Q: The target is a DUF6881 domain-containing protein from Paenibacillaceae.

Target sequence: MEYLRCKWIHDLVNEPTIIILEIDENRFETRKIEIFRDGKFGIAAPNLEYMNTRLGEVPLPEMEEIARDEQFKVQIISSQEFNEIWRDKIQLFIRFLKD

Starting antibody Fv, with VH and VL each numbered sequentially: VH: QVQLVQSGAEVKKPGASVKVSCKASGYIFTSYYINWVRQAPGQGLEWMGWIAPNSGGTNYAQKVQGRVTMTADTSTSTAYMDLRSLRSDDTAVYYCARSLTPVFTRPGNGLDVWGQGTTVTVSS VL: DIVMTQTPLSLSVTPGQPASISCKSSQSLVDSYGDTYLYWYLQKPGQPPQLLIYEGSNRFSGVPDRFSGSGSGTDFTLKISRVEAEDVGIYYCMQDLQYPYTFGQGTKVEIK

Predicted starting complex, target first:
């Protein structure tokens, strides 16, 4: 598993500005967190979609390829950093379902 | 500047094949989908499918499934659409168009940059 | 397949007057989170389509503010507050909620 954080610099409305990814050895997305301008978030995993966040249907390009575009700022993060964010978002998602 | 430049007009007979090219520049080709959309004379727009250039993954409209192959060459930043077993009702202008958002957001999306179009005429 | 129905199919407008184009979908294009899967394109004479409005109501970069998109559920509207000569062409709505992506049949806008 590899873990990436991507800041996406754009002027689009209702598109994420931060994308946080867990990808497998074949570079398919397995978990995703999207952060929007207003502080809302979406999450995705197999059989889980919240706030229209969905796993990509194709393998991720190499990080170096993505980063050649100045609108994307990409960094590798640890599994611990990813899982801490994921755990926090999952807790908020569970509260949303109960309400 | 983001640009898609397509190959020139083609005249074909029924039963032949056509391969239209779409050369991308001004952005990272592998980060976005390339969609193919066609327009028959005096008609509206019809989506044919998309390709993800990095992986070669595709999604084809049912109407052209089995007759279309979409490919990409990342070394030349060029997408291709090959349509086989041509019929007279395949006569159209064929457009390539880039997805609004990158492949690592949600699948499928608006089409923000379009090629100039390639006229394919199929006649006996 | 989601059917996209535009009305009118043709519209003749005096320069400087407003224009309104309707697009109706065979099923809701707004999901339970409020996201809208509806786009507007303009195809000027002899040109490829160009994106005007994305995700229901958002003007794409460089699109004049006389263009506005609105609507929800199955009913969507593109408005041009004051039609100019450069606005002549065919307007299409499109959905990307589900495959295949589908377009309306188009609305031709002319200056009279």

A: Every structure and outcome here comes from a prediction model, with no measurement of binding behind it.

Q: The first variant is VH p.Tyr33Val + VL p.Asp31Glu. VH Tyr33, in CDR-H1, rests on target Val58, while VL Asp31, in CDR-L1, only grazes target Asn52. How does it fare?

A: It scores about level with the start, which remains the incumbent. VH Val33 has no stable contact, while the longer VL Glu31 lies against target Asn52 and forms a salt bridge with Arg54. A loss and a gain may be cancelling out.

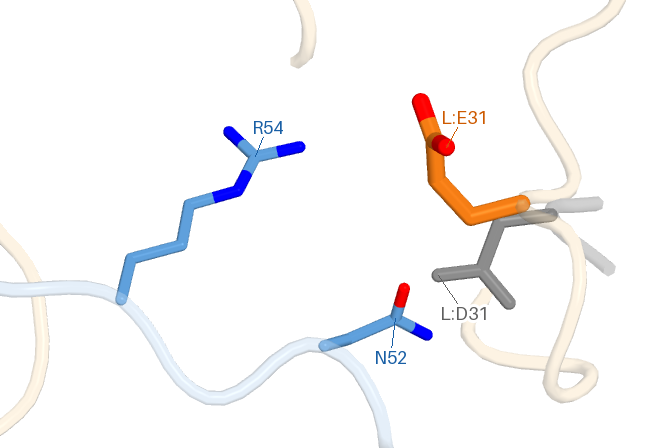
VL p.Asp31Glu beside target Asn52 and Arg54, with the old side chain gray, the new one orange and target residues blue. The close-ups each come from a single predicted structure, whose polar contacts are dashed; the text follows the consensus of the predictions, so the two can differ.

Q: What about VH p.Pro107Arg + VL p.Tyr37Phe? The CDR-H3 proline lies against target Glu57, and the CDR-L1 tyrosine hydrogen-bonds to target Asn52.

A: This variant is more likely to bind, by the model, and becomes the incumbent. VH Arg107 hydrogen-bonds to the backbone of target Asn14. VL Phe37, lacking the hydroxyl, only brushes target Asn52 and Arg54, but VL Asp31 picks up a hydrogen bond to Asn52. Arginine's reach may help, though the two changes cannot be judged separately.

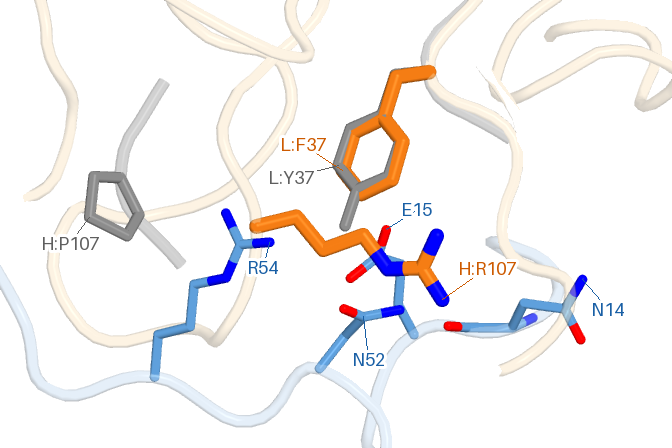
VH p.Pro107Arg + VL p.Tyr37Phe with target Asn14, Glu15, Asn52 and Arg54, the old binder overlaid on the new pose.

Q: Next is VH p.Ile28Thr + VL p.Asp35Leu. In CDR-H1, Ile28 touches target Arg68 and Asp69; in CDR-L1, Asp35 hydrogen-bonds to target Asn52.

A: The pair scores above the incumbent and replaces it. VH Thr28 hardly meets the target, while VL Leu35 and VL Tyr33 both rest on target Asn52. Threonine may suit a charged helix edge better than isoleucine, or removing the aspartate may help near an acidic surface. The contacts do not settle it.

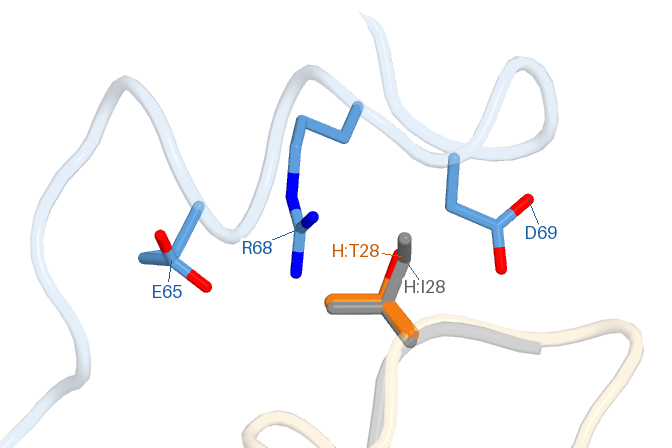
VH p.Ile28Thr with target Glu65, Arg68 and Asp69.

Q: And VH p.Phe104Leu + VL p.Tyr54Ile? The CDR-H3 phenylalanine nestles among target Leu60, Ile66 and Phe72, its backbone bonded to Lys32. The framework tyrosine covers target Leu12 and Val13 and hydrogen-bonds to the Val13 backbone.

A: By the model, it is less likely to bind than the incumbent. VH Leu104 keeps the same partners, but VL Ile54 loses hold of the target, and VH Tyr33 and Val103 slip off target Val58. The missing tyrosine is a plausible cause, though leucine may also fill the hydrophobic pocket less well.

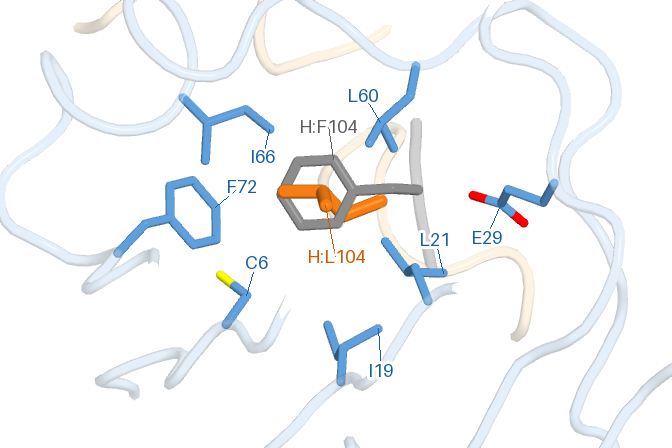
VH p.Phe104Leu amid target Cys6, Ile19, Leu21, Leu60, Ile66 and Phe72.

Q: What does VH p.Thr105Ser do? This CDR-H3 threonine contacts target Trp8 and Ile19.

A: It scores about the same, so the incumbent stays. Serine still touches target Trp8, and VH Phe104 takes over the contact with Ile19, which may make the lost methyl group dispensable.

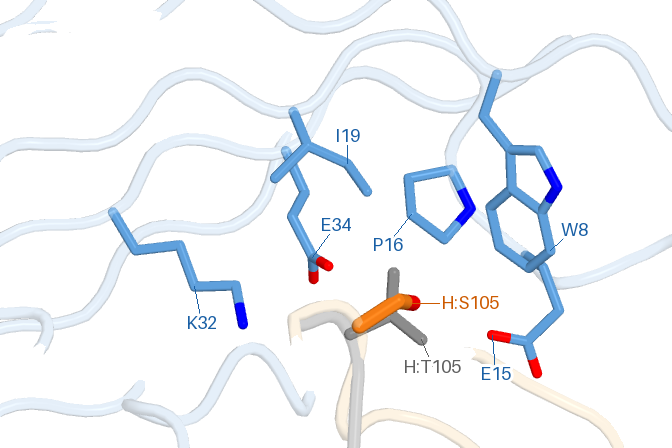
VH p.Thr105Ser with target Trp8, Glu15, Pro16, Ile19, Lys32 and Glu34.

Q: Consider VH p.Tyr33Asn + VL p.Tyr99Asn. The first tyrosine sits on target Val58; the second, in CDR-L3, lies against target Glu57 and hydrogen-bonds to it.

A: This variant scores far below the incumbent. Neither asparagine keeps a stable contact, VH Trp50 leaves target Glu57, and VH Tyr32 loses its hydrogen bond to target Gln71. The short side chains probably cannot reach the Glu57–Val58 loop, though each one's share of the loss is unknown.

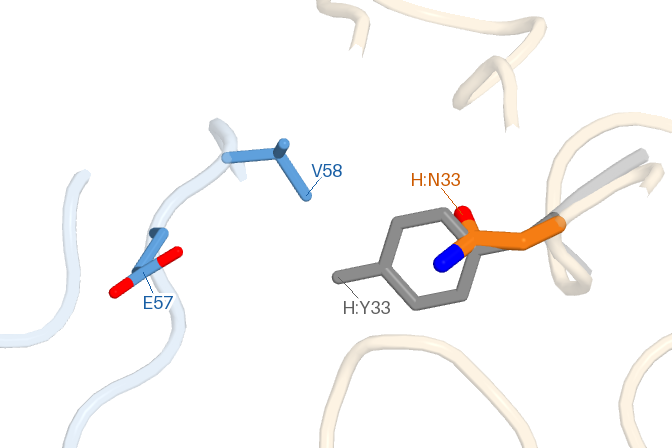
VH p.Tyr33Asn near target Glu57 and Val58.

Q: How about VH p.Thr101Tyr, where the CDR-H3 threonine fits against target Trp8 and Glu15?

A: The model makes it far less likely to bind. The tyrosine touches target Leu12 and Glu15 but no longer Trp8. The ring is probably too bulky for the space the threonine occupies.

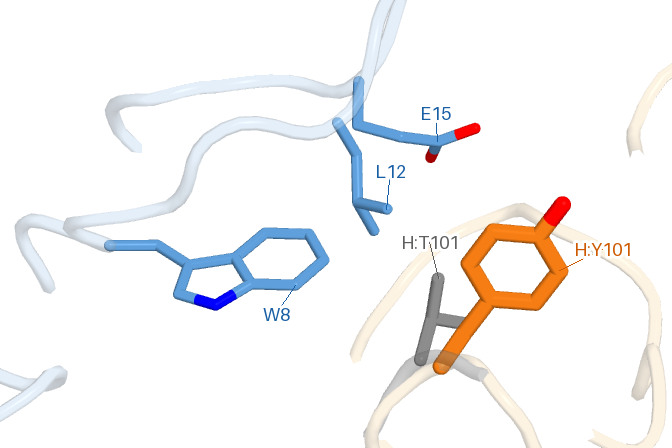
VH p.Thr101Tyr with target Trp8, Leu12 and Glu15.

Q: In CDR-L2, VL Asn58 touches target Val13. What happens with VL p.Asn58Tyr?

A: The variant scores roughly even with the incumbent and is not kept. Tyrosine retains target Val13 and adds a hydrogen bond to Asn14, while VL Tyr54 stops resting on Val13. The extra contacts bring no evident benefit.

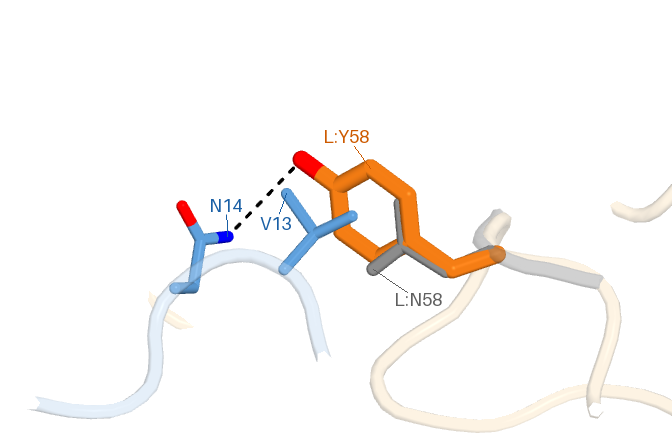
VL p.Asn58Tyr with target Val13 and Asn14.

Q: Take VL p.Tyr54Asp alone. This is the tyrosine that covers target Leu12 and Val13 and bonds to the Val13 backbone.

A: That scores below the incumbent. Aspartate makes no lasting contact, probably because it is too short for the backbone bond and offers little nonpolar surface. Its charge may also sit poorly near target Asp11 and Glu15.

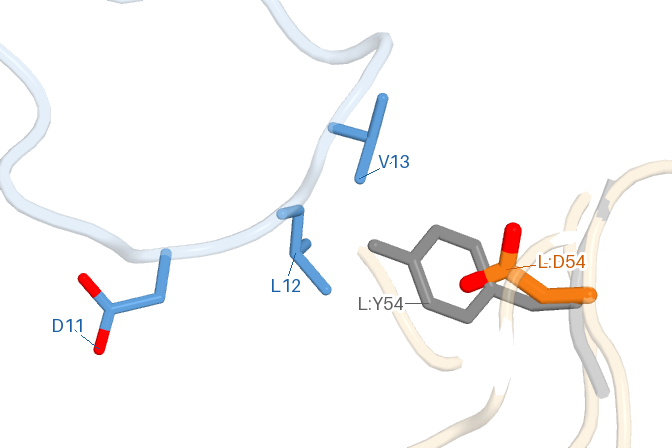
VL p.Tyr54Asp with target Asp11, Leu12 and Val13.

Q: What of VH p.Ser31Val? This CDR-H1 serine only skims target Pro61 and Ile66.

A: Valine makes the design more likely to bind, by the model, and this becomes the incumbent. It settles against target Ile66 and Phe72, plausibly extending the hydrophobic cluster around VH Phe104, which now also reaches target Cys6. Elsewhere, VL Leu35 and Glu55 gain contacts with target Asn14.

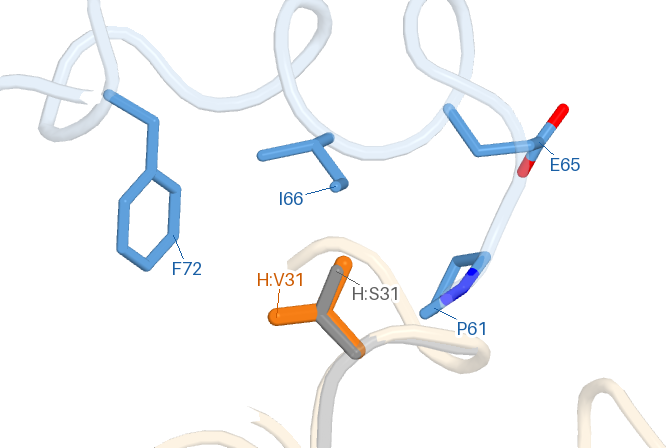
VH p.Ser31Val with target Pro61, Glu65, Ile66 and Phe72.

Q: Now VH p.Tyr33Ile by itself, replacing the ring that rests on target Val58?

A: It scores below the incumbent. Like valine and asparagine, isoleucine finds no stable contact here, and VL Tyr99 stops lying against target Glu57. Reach seems to matter more than hydrophobicity alone. The earlier tie with valine may reflect compensation by VL Glu31.

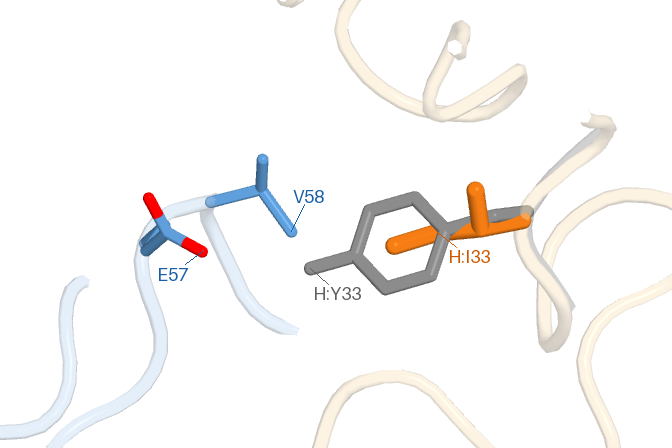
VH p.Tyr33Ile near target Glu57 and Val58.

Q: VH p.Thr105Ser comes up again, on the present incumbent. The threonine now touches target Trp8, Pro16 and Ile19, with a backbone bond to Lys32.

A: Once more it scores about level and is not adopted. Serine gives up that packing but hydrogen-bonds to target Glu15. It also keeps the backbone bond to Lys32, which may matter more than the methyl group.

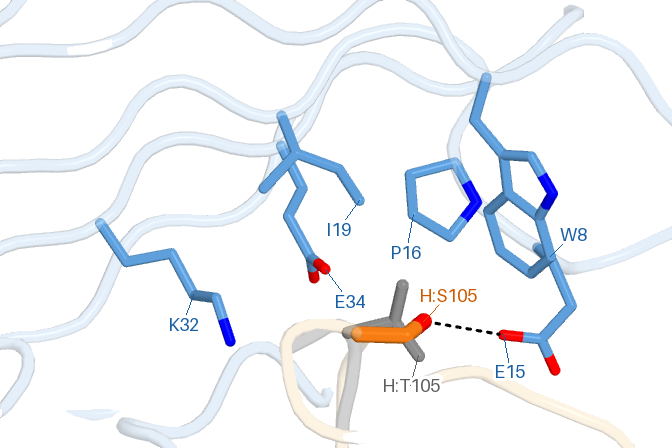
VH p.Thr105Ser with target Trp8, Glu15, Pro16, Ile19 and Lys32.

Q: And VL p.Asp31Leu, where the aspartate makes only glancing contact with target Asn52?

A: By the model it is about as likely to bind, so the incumbent stands. Leucine merely brushes target Asn52 and Arg54, while VL Leu35 and Glu55 let go of target Asn14. The position seems peripheral enough to accept either chemistry.

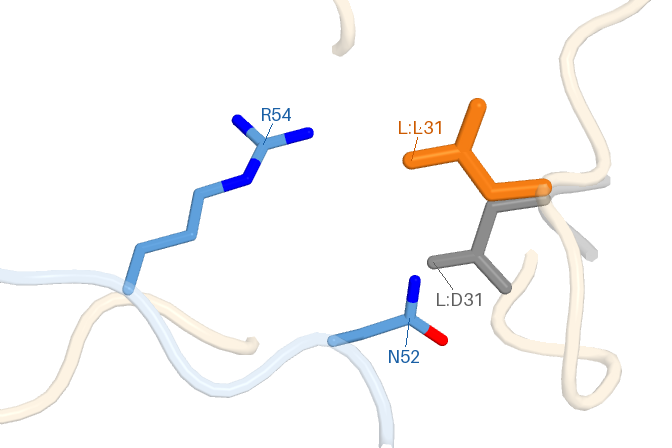
VL p.Asp31Leu with target Asn52 and Arg54.

Q: Then there is VH p.Tyr33Ile + VL p.Tyr54Lys. The VH tyrosine contacts target Val58; the VL tyrosine contacts target Leu12 and bonds to the Val13 backbone.

A: The combination is less likely to bind, by the model. VH Ile33 again falls short of the target. VL Lys54 leaves target Leu12 but keeps the backbone bond and adds a salt bridge with Glu15. Since the VH change scores lower on its own, the lysine may not be at fault.

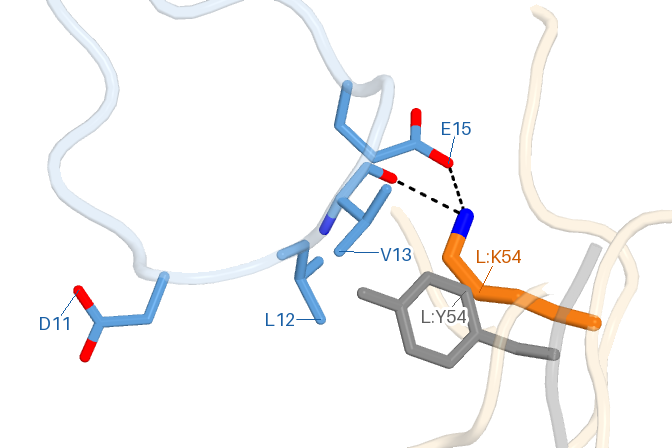
VL p.Tyr54Lys with target Asp11, Leu12, Val13 and Glu15.

Q: How does VH p.Leu100Ile + VL p.Leu35Met compare? The CDR-H3 leucine touches target Leu12, and the CDR-L1 leucine touches target Asn14 and Asn52.

A: It scores much the same, and neither change is kept. VH Ile100 holds target Leu12, VL Met35 retains only Asn52, and VH Arg106 gains contacts with target Asn14, Glu34 and Phe36. Both sites appear to tolerate a similar nonpolar side chain.

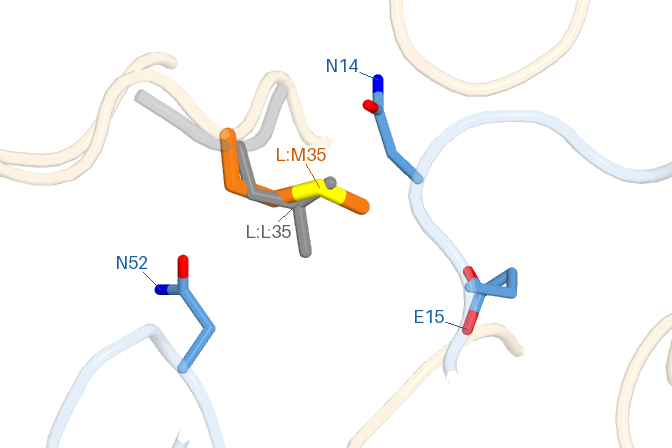
VL p.Leu35Met with target Asn14, Glu15 and Asn52.

Q: What about VH p.Ser55Leu, at a CDR-H2 serine that lies against target Pro59?

A: It scores on a par with the incumbent, which stays. Leucine touches the same proline and nothing new, so its extra bulk seems to go unused.

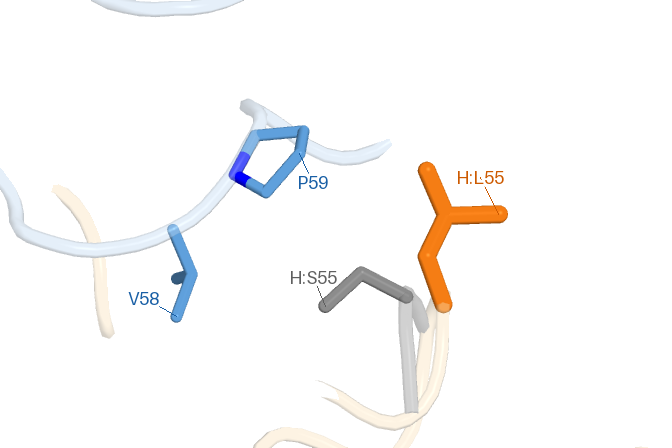
VH p.Ser55Leu with target Val58 and Pro59.

Q: Which design comes out best overall?

A: The one carrying VH p.Ile28Thr + p.Ser31Val + p.Pro107Arg and VL p.Asp35Leu + p.Tyr37Phe. It scores far above the start, and its predicted interface is confident.

Its sequence is: VH: QVQLVQSGAEVKKPGASVKVSCKASGYTFTVYYINWVRQAPGQGLEWMGWIAPNSGGTNYAQKVQGRVTMTADTSTSTAYMDLRSLRSDDTAVYYCARSLTPVFTRRGNGLDVWGQGTTVTVSS VL: DIVMTQTPLSLSVTPGQPASISCKSSQSLVDSYGLTFLYWYLQKPGQPPQLLIYEGSNRFSGVPDRFSGSGSGTDFTLKISRVEAEDVGIYYCMQDLQYPYTFGQGTKVEIK

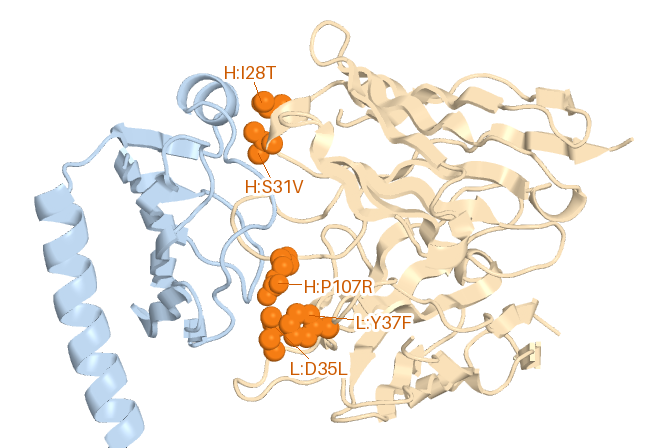
The whole final complex, with the target pale blue, the binder pale orange and side chains that differ from the start as orange spheres.

Q: So what does this target want from a binder?

A: The predictions favor a largely hydrophobic CDR-H3 laid across target Trp8, Leu60, Ile66 and Phe72. That means a compact residue at VH 101, Pro102 and Val103 beside it, Phe104 in the pocket, and backbone bonds from VH 104 and 105 to target Lys32. A small nonpolar side chain at VH 31 extends this patch, and valine there is the only gain traced to a single change.

On the flanks they favor tyrosines: VH Tyr33 on target Val58, VL Tyr54 on target Leu12 and the Val13 backbone, and probably VL Tyr99 on target Glu57. VH Thr28, VH Arg107, VL Leu35 and VL Phe37 are supported only in pairs. In the final model, Arg107 lies on target Glu57, close to the like charge of Arg54, so its role is uncertain.

VH 55, 100 and 105 and VL 31 and 58 appear more forgiving. The predictions argue against a bulky ring at VH 101, an aspartate at VL 54, and replacing the flanking tyrosines with side chains too short to reach the target.